# Shaping a Minibinder to a COQ10 START Domain

The starting design was a 71-residue minibinder directed at a coenzyme Q-binding protein COQ10 START domain-containing protein from Dermatophilaceae.

Target sequence: MTEYVETVDIAVDPQLLFDYLADVANLPRYMPRLSRAEEAGDGAVSVTAAPRLADGSRVEVEGTAWTRVDAPGRTFSWGSVGGRHGYRGSFDIDAHEGGSSLTVRIMSERADADSVRAGLRDVLASIKRLTEGGTTT

Starting binder: EKEKVVSFKIRIGDTVLDIQDLDRESLERILRIFDELEKNSGFFAGSPWAMFLYEMAREFIEDRLEEMEEQ

Computed backbone of the complex, before any changes:
Amino acid sequence: MTEYVETVDIAVDPQLLFDYLADVANLPRYMPRLSRAEEAGDGAVSVTAAPRLADGSRVEVEGTAWTRVDAPGRTFSWGSVGGRHGYRGSFDIDAHEGGSSLTVRIMSERADADSVRAGLRDVLASIKRLTEGGTTT
Amino acid sequence: EKEKVVSFKIRIGDTVLDIQDLDRESLERILRIFDELEKNSGFFAGSPWAMFLYEMAREFIEDRLEEMEEQ
Repeated sequence: MTEYVETVDIAVDPQLLFDYLADVANLPRYMPRLSRAEEAGDGAVSVTAAPRLADGSRVEVEGTAWTRVDAPGRTFSWGSVGGRHGYRGSFDIDAHEGGSSLTVRIMSERADADSVRAGLRDVLASIKRLTEGGTTT
Repeated sequence: EKEKVVSFKIRIGDTVLDIQDLDRESLERILRIFDELEKNSGFFAGSPWAMFLYEMAREFIEDRLEEMEEQ
């Protein structure tokens, strides 16, 4: 297990940013490669990723993740449901005068480190763009 | 205690396959599909939820295959 950490400054009130990220309906908007996310009760979320093979055919992978508000307005985390090992990640929000500092942390064994970091930066840039662009639509 | 069942489903076209119901050959085919998707390197890496979903599904399949070998 390797931990990957990336941070970005976002000019949005910390509570508004937290509410956006923790709303399951917004997951597919800011989390690339997710096609669907639905609440499954008791903090669980059913998530679907839908990669395409080289021939254009779609392969959908669906599974359940837990979610948890570790600190309201500050920390929101997710992970696997069941299993022998806990894959997990979190968003941590720190307040500052210009708005928020958003940190993403993930635990992974099988990803290329440079690709993981670049992708995390892309996720953070997407969240920044979506939330700094005004109200949610 | 409320049990959380580890369950992953793979959809190919209109067919939904529950990983825990598949035989060895089907599970090995899915691992080859995952290997091909990983070659397209940008898909799962850097997407925290997609990457965690992929890694958990792969681990589940590998554990199932290991259990079958012990039988």

The binder's first strand paired with the target's strand at Glu60 and Glu62. Its first helix leaned on target Pro51 and Leu53, and the loop that followed ran past target Arg33. Its second helix set Pro48, Trp49 and Phe52 into a largely hydrophobic cavity, then presented acidic side chains near target Arg84, His85 and Tyr87.

All structures and binding outcomes described here were predicted by computer, not measured. Each step altered the best design so far, called the template, and was compared with it.

## The strand edge and the cavity

Step 1 combined K9E and E59N, and the binder was predicted to bind about equally well. Binder position 9 kept its backbone hydrogen bond to target Glu62, although it now brought a like charge close. Binder Asn59 gave up the salt bridge to target Arg84 and the hydrogen bond to His85, bonding to Tyr87 instead. The template stayed as it was.

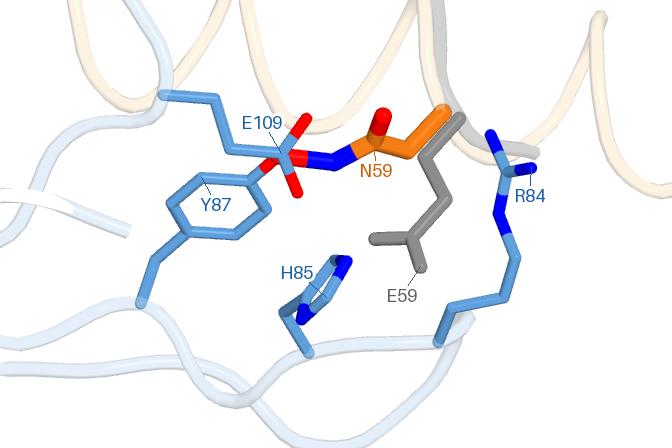
E59N beside target Arg84, His85 and Tyr87, with the old side chain gray, the new one orange and target residues blue. Here and below, any dashes link polar atoms that lie close in one sampled model; a bond that most other predictions lack is treated as absent in the text.

In step 2, the R11F, W49I and E55R variant lost predicted affinity, and no reliable placement emerged. Binder Arg11 had formed a salt bridge with target Glu60, Trp49 had filled the space among target Leu27, Met31, Leu34 and Trp78, and Glu55 had hydrogen-bonded to target Ser108 and the Arg110 backbone. Removing a charge pair, shrinking a buried ring or placing arginine beside arginine could each have been responsible.

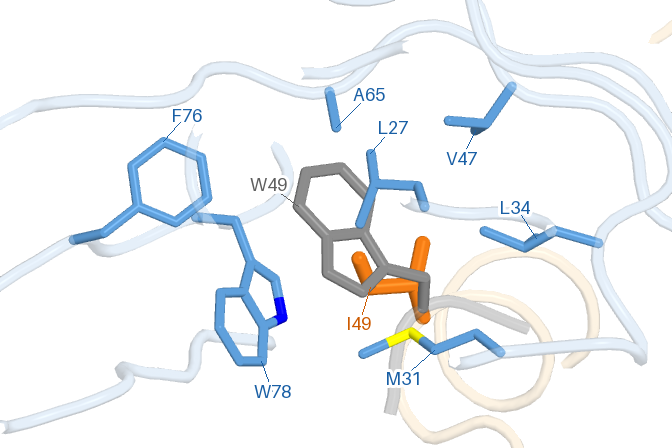
W49I among target Leu27, Met31, Leu34 and Trp78.

## The first helix and connecting loop

The F43S variant of step 3 was much like the template in predicted binding and was not retained. Binder Ser43 lost the ring's contacts with target Arg33 and Pro51 but preserved the backbone hydrogen bond to Arg33. A new bond from binder Asn40 to the target's Arg52 backbone may have compensated.

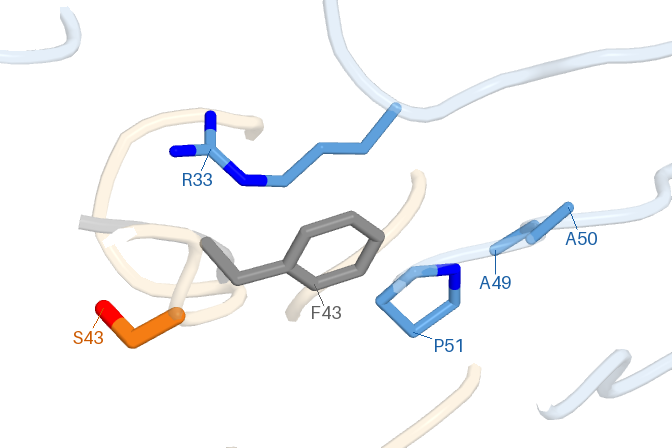
F43S near target Arg33 and Pro51.

With F34Y and L37Q in step 4, the binder was expected to bind worse, and its position on the target became uncertain. Binder Phe34 had rested against target Val61, and Leu37 against target Pro51 and Leu53. Both changes put polar groups at a greasy contact, a plausible cost that could not be assigned to either alone.

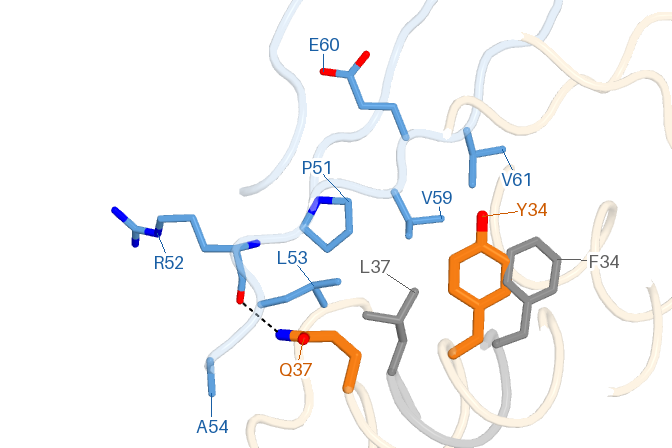
L37Q and F34Y near target Pro51, Leu53 and Val61.

In step 5, the A45Q variant kept its predicted affinity. Binder Ala45 had touched target Ser115 and Val116, whereas glutamine touched only Ser115. The position apparently had room for a longer polar side chain but little use for it, and the template kept alanine.

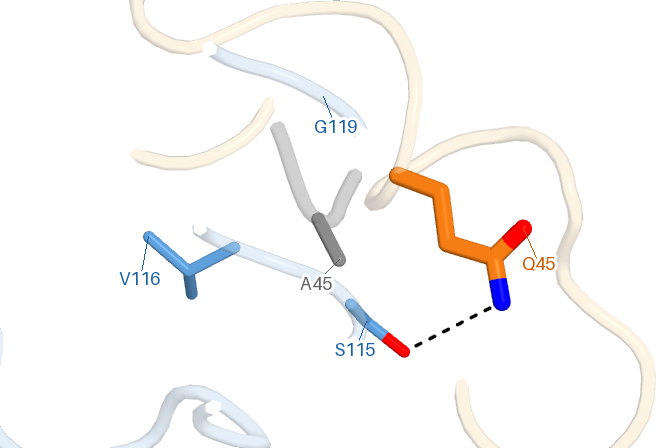
A45Q beside target Ser115 and Val116.

Step 6 introduced K2L and G46S, giving a variant computed to bind about as well as the template, which stood. Binder position 2 had no persistent target contact in either form. Binder Ser46 gained a hydrogen bond to target Arg33 while Phe43 lost its own, perhaps an even trade.

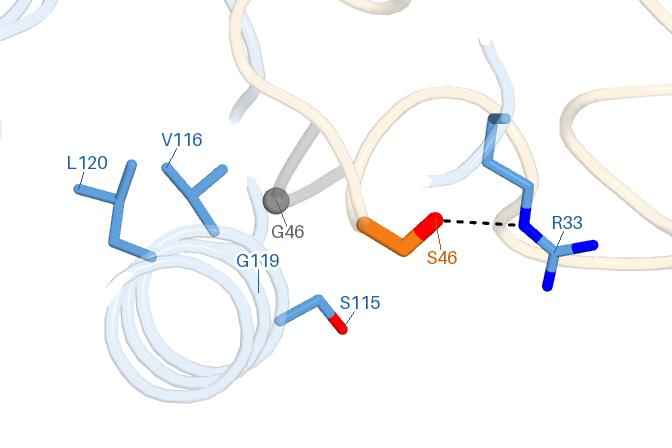
G46S near target Arg33 and Gly119.

## The second helix

With F52M in step 7, the binder was predicted to bind better. Binder Met52 retained phenylalanine's contacts with target Ala65, Gly79, Ser80 and Tyr87 and also reached Trp78. A flexible, unbranched side chain probably followed this wall of the cavity more easily than a rigid ring. The variant became the template.

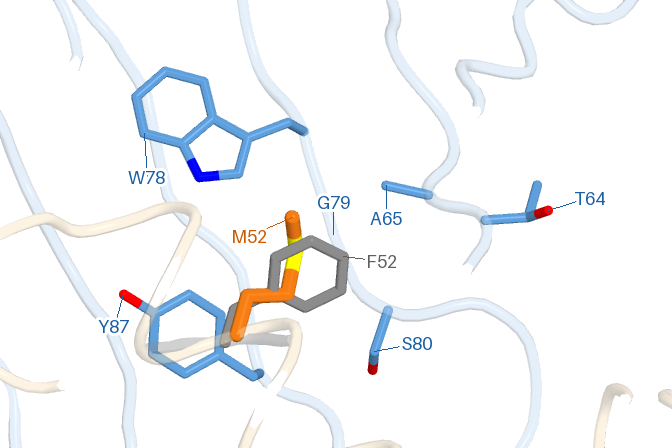
F52M against target Ala65, Trp78, Gly79, Ser80 and Tyr87.

In step 8, the M51E variant held its modelled affinity and was not carried forward. Binder Met51 had lain against target Ser108 and Val116. Glutamate hydrogen-bonded to Ser108 and met target Tyr87 and Arg110, suggesting that polar contacts could stand in for nonpolar ones here.

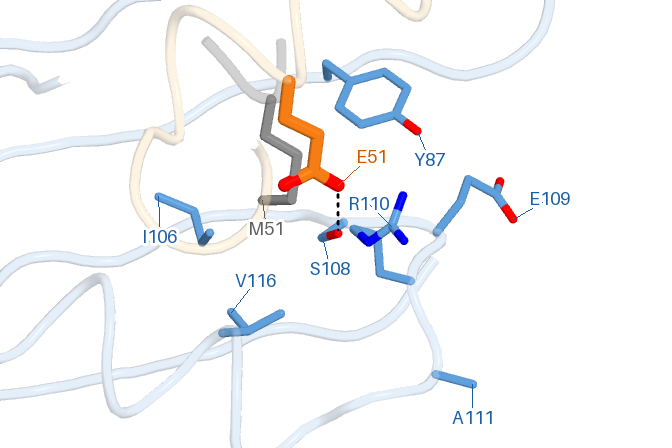
M51E near target Tyr87, Ser108, Arg110 and Val116.

The L37V and E59D variant of step 9 was a stronger predicted binder than the template. Binder Val37 kept target Pro51 but released Leu53. In the template, binder Glu59 had touched target His85 and bonded to the Arg84 backbone. The shorter aspartate formed salt bridges with target Arg84 and Arg110 and hydrogen bonds with His85 and Tyr87. That network offered a likely explanation, although neither change was tested alone. Both entered the template.

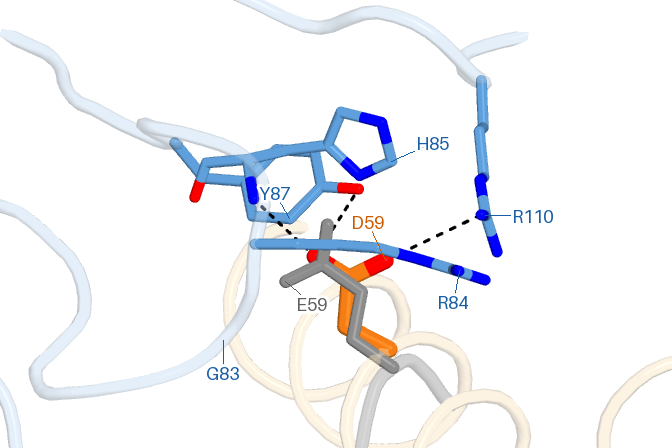
E59D among target Arg84, His85, Tyr87 and Arg110.

## The loop beside target Arg33

When F43S was made on this template in step 10, the binder was expected to bind worse. Binder Phe43 had been touching target Arg33, Ala49 and Pro51. Serine only grazed Arg33 and, unlike in step 3, lost the backbone hydrogen bond too. The cost of removing the ring therefore seemed to depend on the surrounding design.

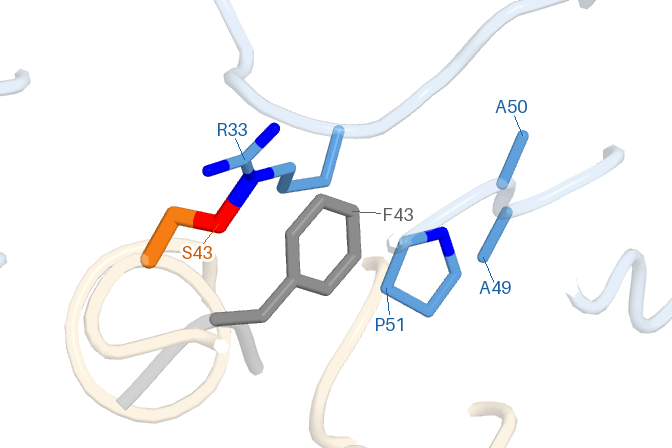
F43S beside target Arg33, Ala49 and Pro51.

In step 11, the A45L and A50W variant lost computed affinity. Binder Leu45 scarcely reached target Ser115, which alanine had contacted. Binder Trp50 spread across target Arg33, Ala49, Pro51 and Val61, far beyond alanine's reach, while Phe43 lost its hold on Arg33 and Ala49. The new ring may have competed with the old one for the same surface.

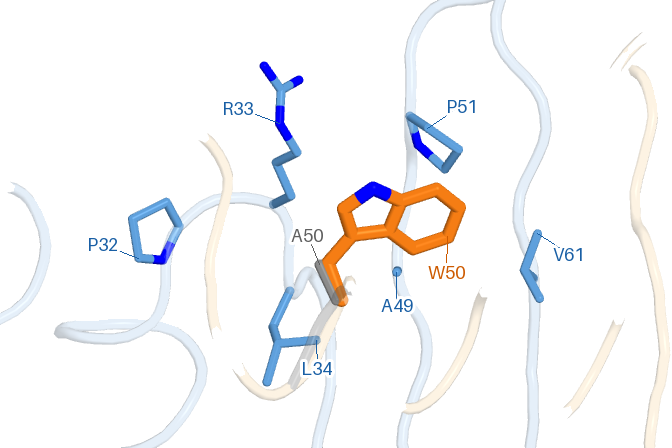
A50W near target Arg33, Ala49, Pro51 and Val61.

The F44Y variant of step 12 was a weaker predicted binder than the template. Binder Phe44 had lain against target Pro51, but tyrosine sat by target Arg110, and binder Phe43 lost its bond to target Arg33. The added hydroxyl appeared to favor a different arrangement of the loop.

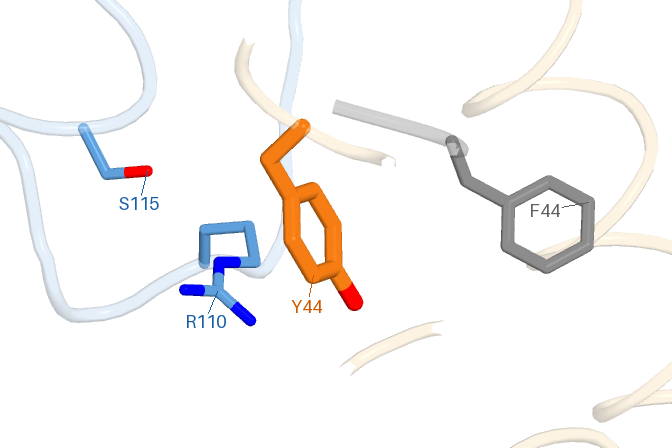
F44Y near target Arg110 and Ser115, with the old binder laid onto the new pose.

## The paired strand and its surroundings

With R11H in step 13, the binder was predicted to bind worse. Binder His11 preserved the backbone pairing with target Glu60 and added a hydrogen bond to Glu62, but the salt bridge to Glu60 disappeared. A short, mostly neutral side chain probably suited this acidic edge less well than arginine.

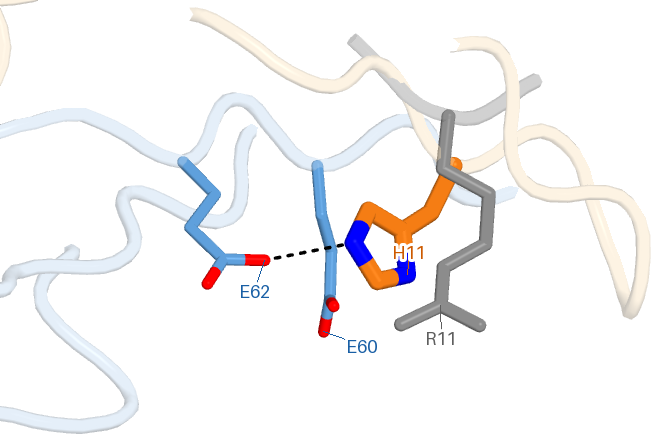
R11H opposite target Glu60 and Glu62.

In step 14, the F8K, V37S and S47I variant lost modelled affinity. Binder Lys8 abandoned phenylalanine's contacts with target Val61 and Gly63. Binder Ser37 left target Pro51 for Leu53 and a hydrogen bond to the Ala54 backbone. Binder Ile47 still touched target Pro32 but could not reproduce serine's hydrogen bond to its backbone. Any of these losses might have mattered.

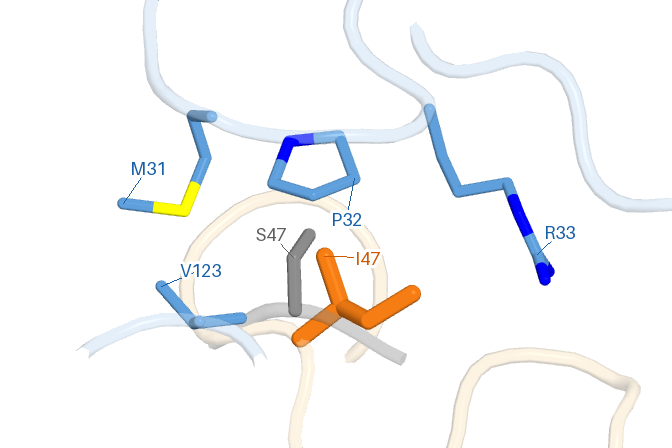
S47I beside target Met31, Pro32 and Arg33.

The G13D variant of step 15 was about level with the template in predicted binding and was set aside. Binder Gly13 had only brushed target Arg58, whereas aspartate hydrogen-bonded to its backbone and touched target Ser57. Losses elsewhere, including binder Ile12's contact with target Val59, may have offset the gain.

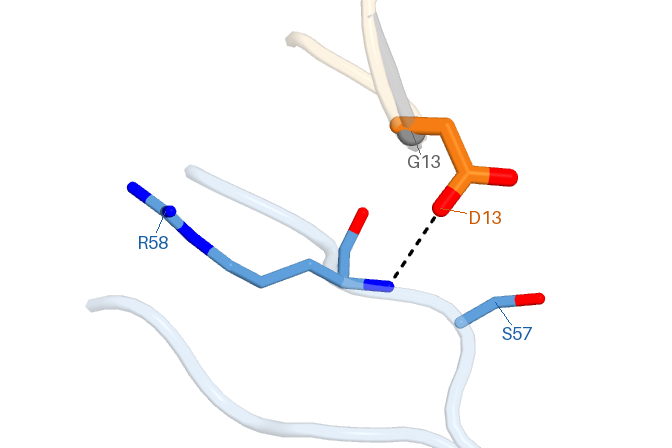
G13D next to target Ser57 and Arg58.

## The cavity and its rim

With P48Y and L53F in step 16, the binder was expected to bind worse. Binder Tyr48 kept proline's contacts and extended to target Trp78 and Val104. Binder Phe53 exchanged leucine's contacts with target Thr48 and Ala49 for Thr64 and Ala65. Binder Phe43 meanwhile slipped off target Arg33 and Ala49, hinting that the added bulk disturbed the fit.

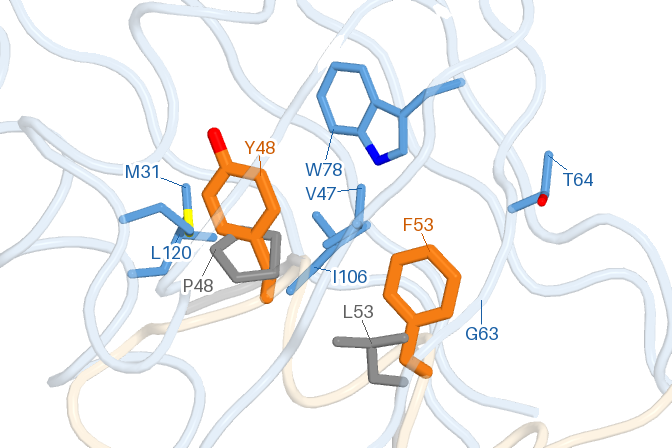
P48Y and L53F near target Met31, Val47, Thr64 and Trp78.

In step 17, P48M alone lowered the predicted affinity. Binder Met48 reached further in, to target Trp78, Phe91 and Val104, but left Val123, and binder Glu55 lost its hydrogen bond to target Ser108. Both replacements at position 48 thus went deeper without benefit. Proline, compact and well suited to the start of a helix, may have seated the whole segment better.

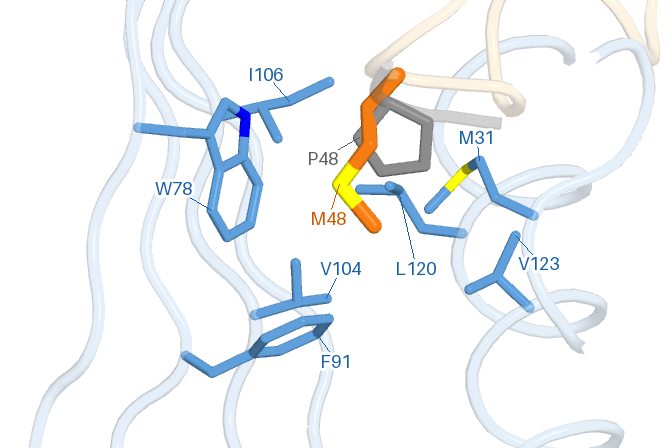
P48M among target Met31, Trp78, Phe91, Val104 and Val123.

The K4D, F8I and M56E variant of step 18 was a stronger predicted binder than the template. Binder Asp4 gave up lysine's salt bridge to target Asp42, and binder Ile8 only skimmed target Val61 and Gly63, where phenylalanine had rested. Binder Glu56 kept methionine's contact with target Ser80, left Gly63 and gained a hydrogen bond to the Gly82 backbone. That bond may have helped, but the contacts did not clearly account for the improvement. All three changes joined the template.

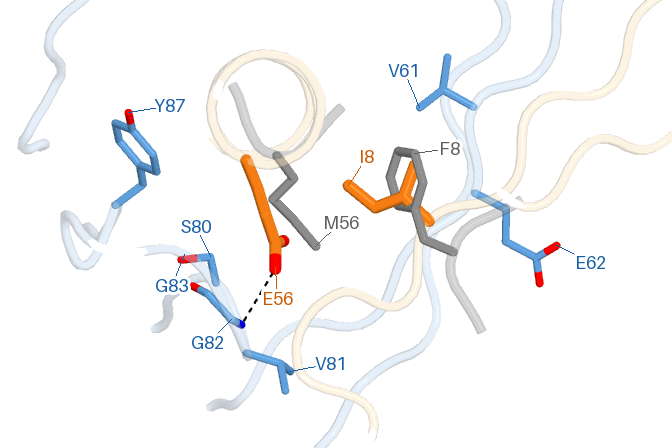
M56E and F8I near target Val61, Glu62, Ser80 and Gly82.

With F43Y, E56Y and D59G in step 19, the binder was predicted to bind worse. Binder Tyr43 added hydrogen bonds to the target backbone at Arg33 and Ala50. However, binder Tyr56 lost the bond to target Gly82, and Gly59 lost aspartate's links to target Tyr87 and Arg110. Removing these acids, and placing glycine within a helix, plausibly outweighed any gain.

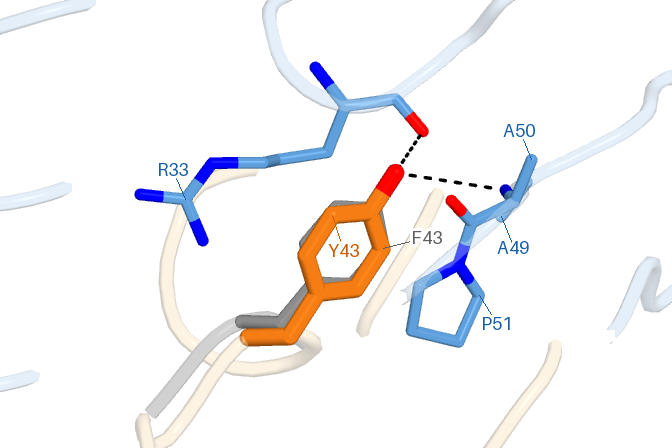
F43Y beside target Arg33, Ala49, Ala50 and Pro51.

## What the target favors

The best design was the template from step 18, carrying K4D, F8I, L37V, F52M, M56E and E59D. It was predicted to bind far better than the starting design, with a confidently modelled interface.

Final binder: EKEDVVSIKIRIGDTVLDIQDLDRESLERILRIFDEVEKNSGFFAGSPWAMMLYEEARDFIEDRLEEMEEQ

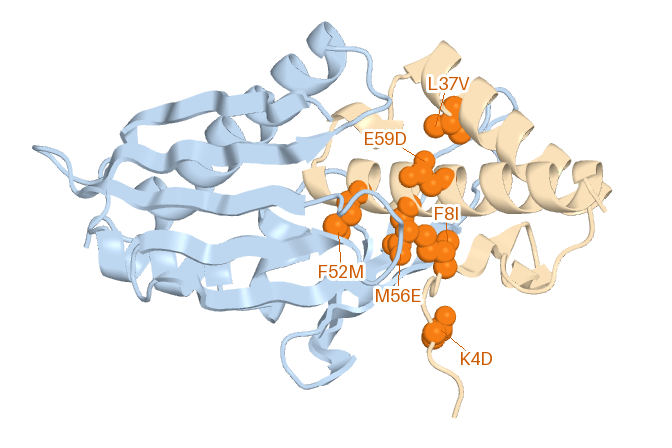
The final complex, with the target pale blue, the binder pale orange and side chains that differ from the start as orange spheres.

In the cavity, the predictions favored compact Pro48 and flexible Met52 on the binder, flanking Trp49 and accompanied by Leu53. Met52 was the only improvement traced to a single change. Trp49 made extensive hydrophobic contacts, although its importance was never tested in isolation.

At the rim, they favored acidic binder side chains: Glu55 bonding to target Ser108, Glu56 to the Gly82 backbone, and Asp59 to Tyr87 and Arg110, with binder Glu62 and Asp63 pairing with target Arg110 and Arg84. Along the strand, they favored backbone pairing with positive binder Arg11 opposite target Glu60. Around target Pro51, the best design used nonpolar Val37, Phe43 and Phe44, while its Ser47 bonded to the target's Pro32 backbone.

Binder positions 13, 45 and 51 tolerated the polar replacements tried, without predicted gain. The predictions argued against enlarging binder position 48, adding a hydroxyl at 44, removing the charge at 11 or, in the improved template, removing the ring at 43. Extra contacts brought no predicted benefit when they came at the expense of the loop's hold on target Arg33.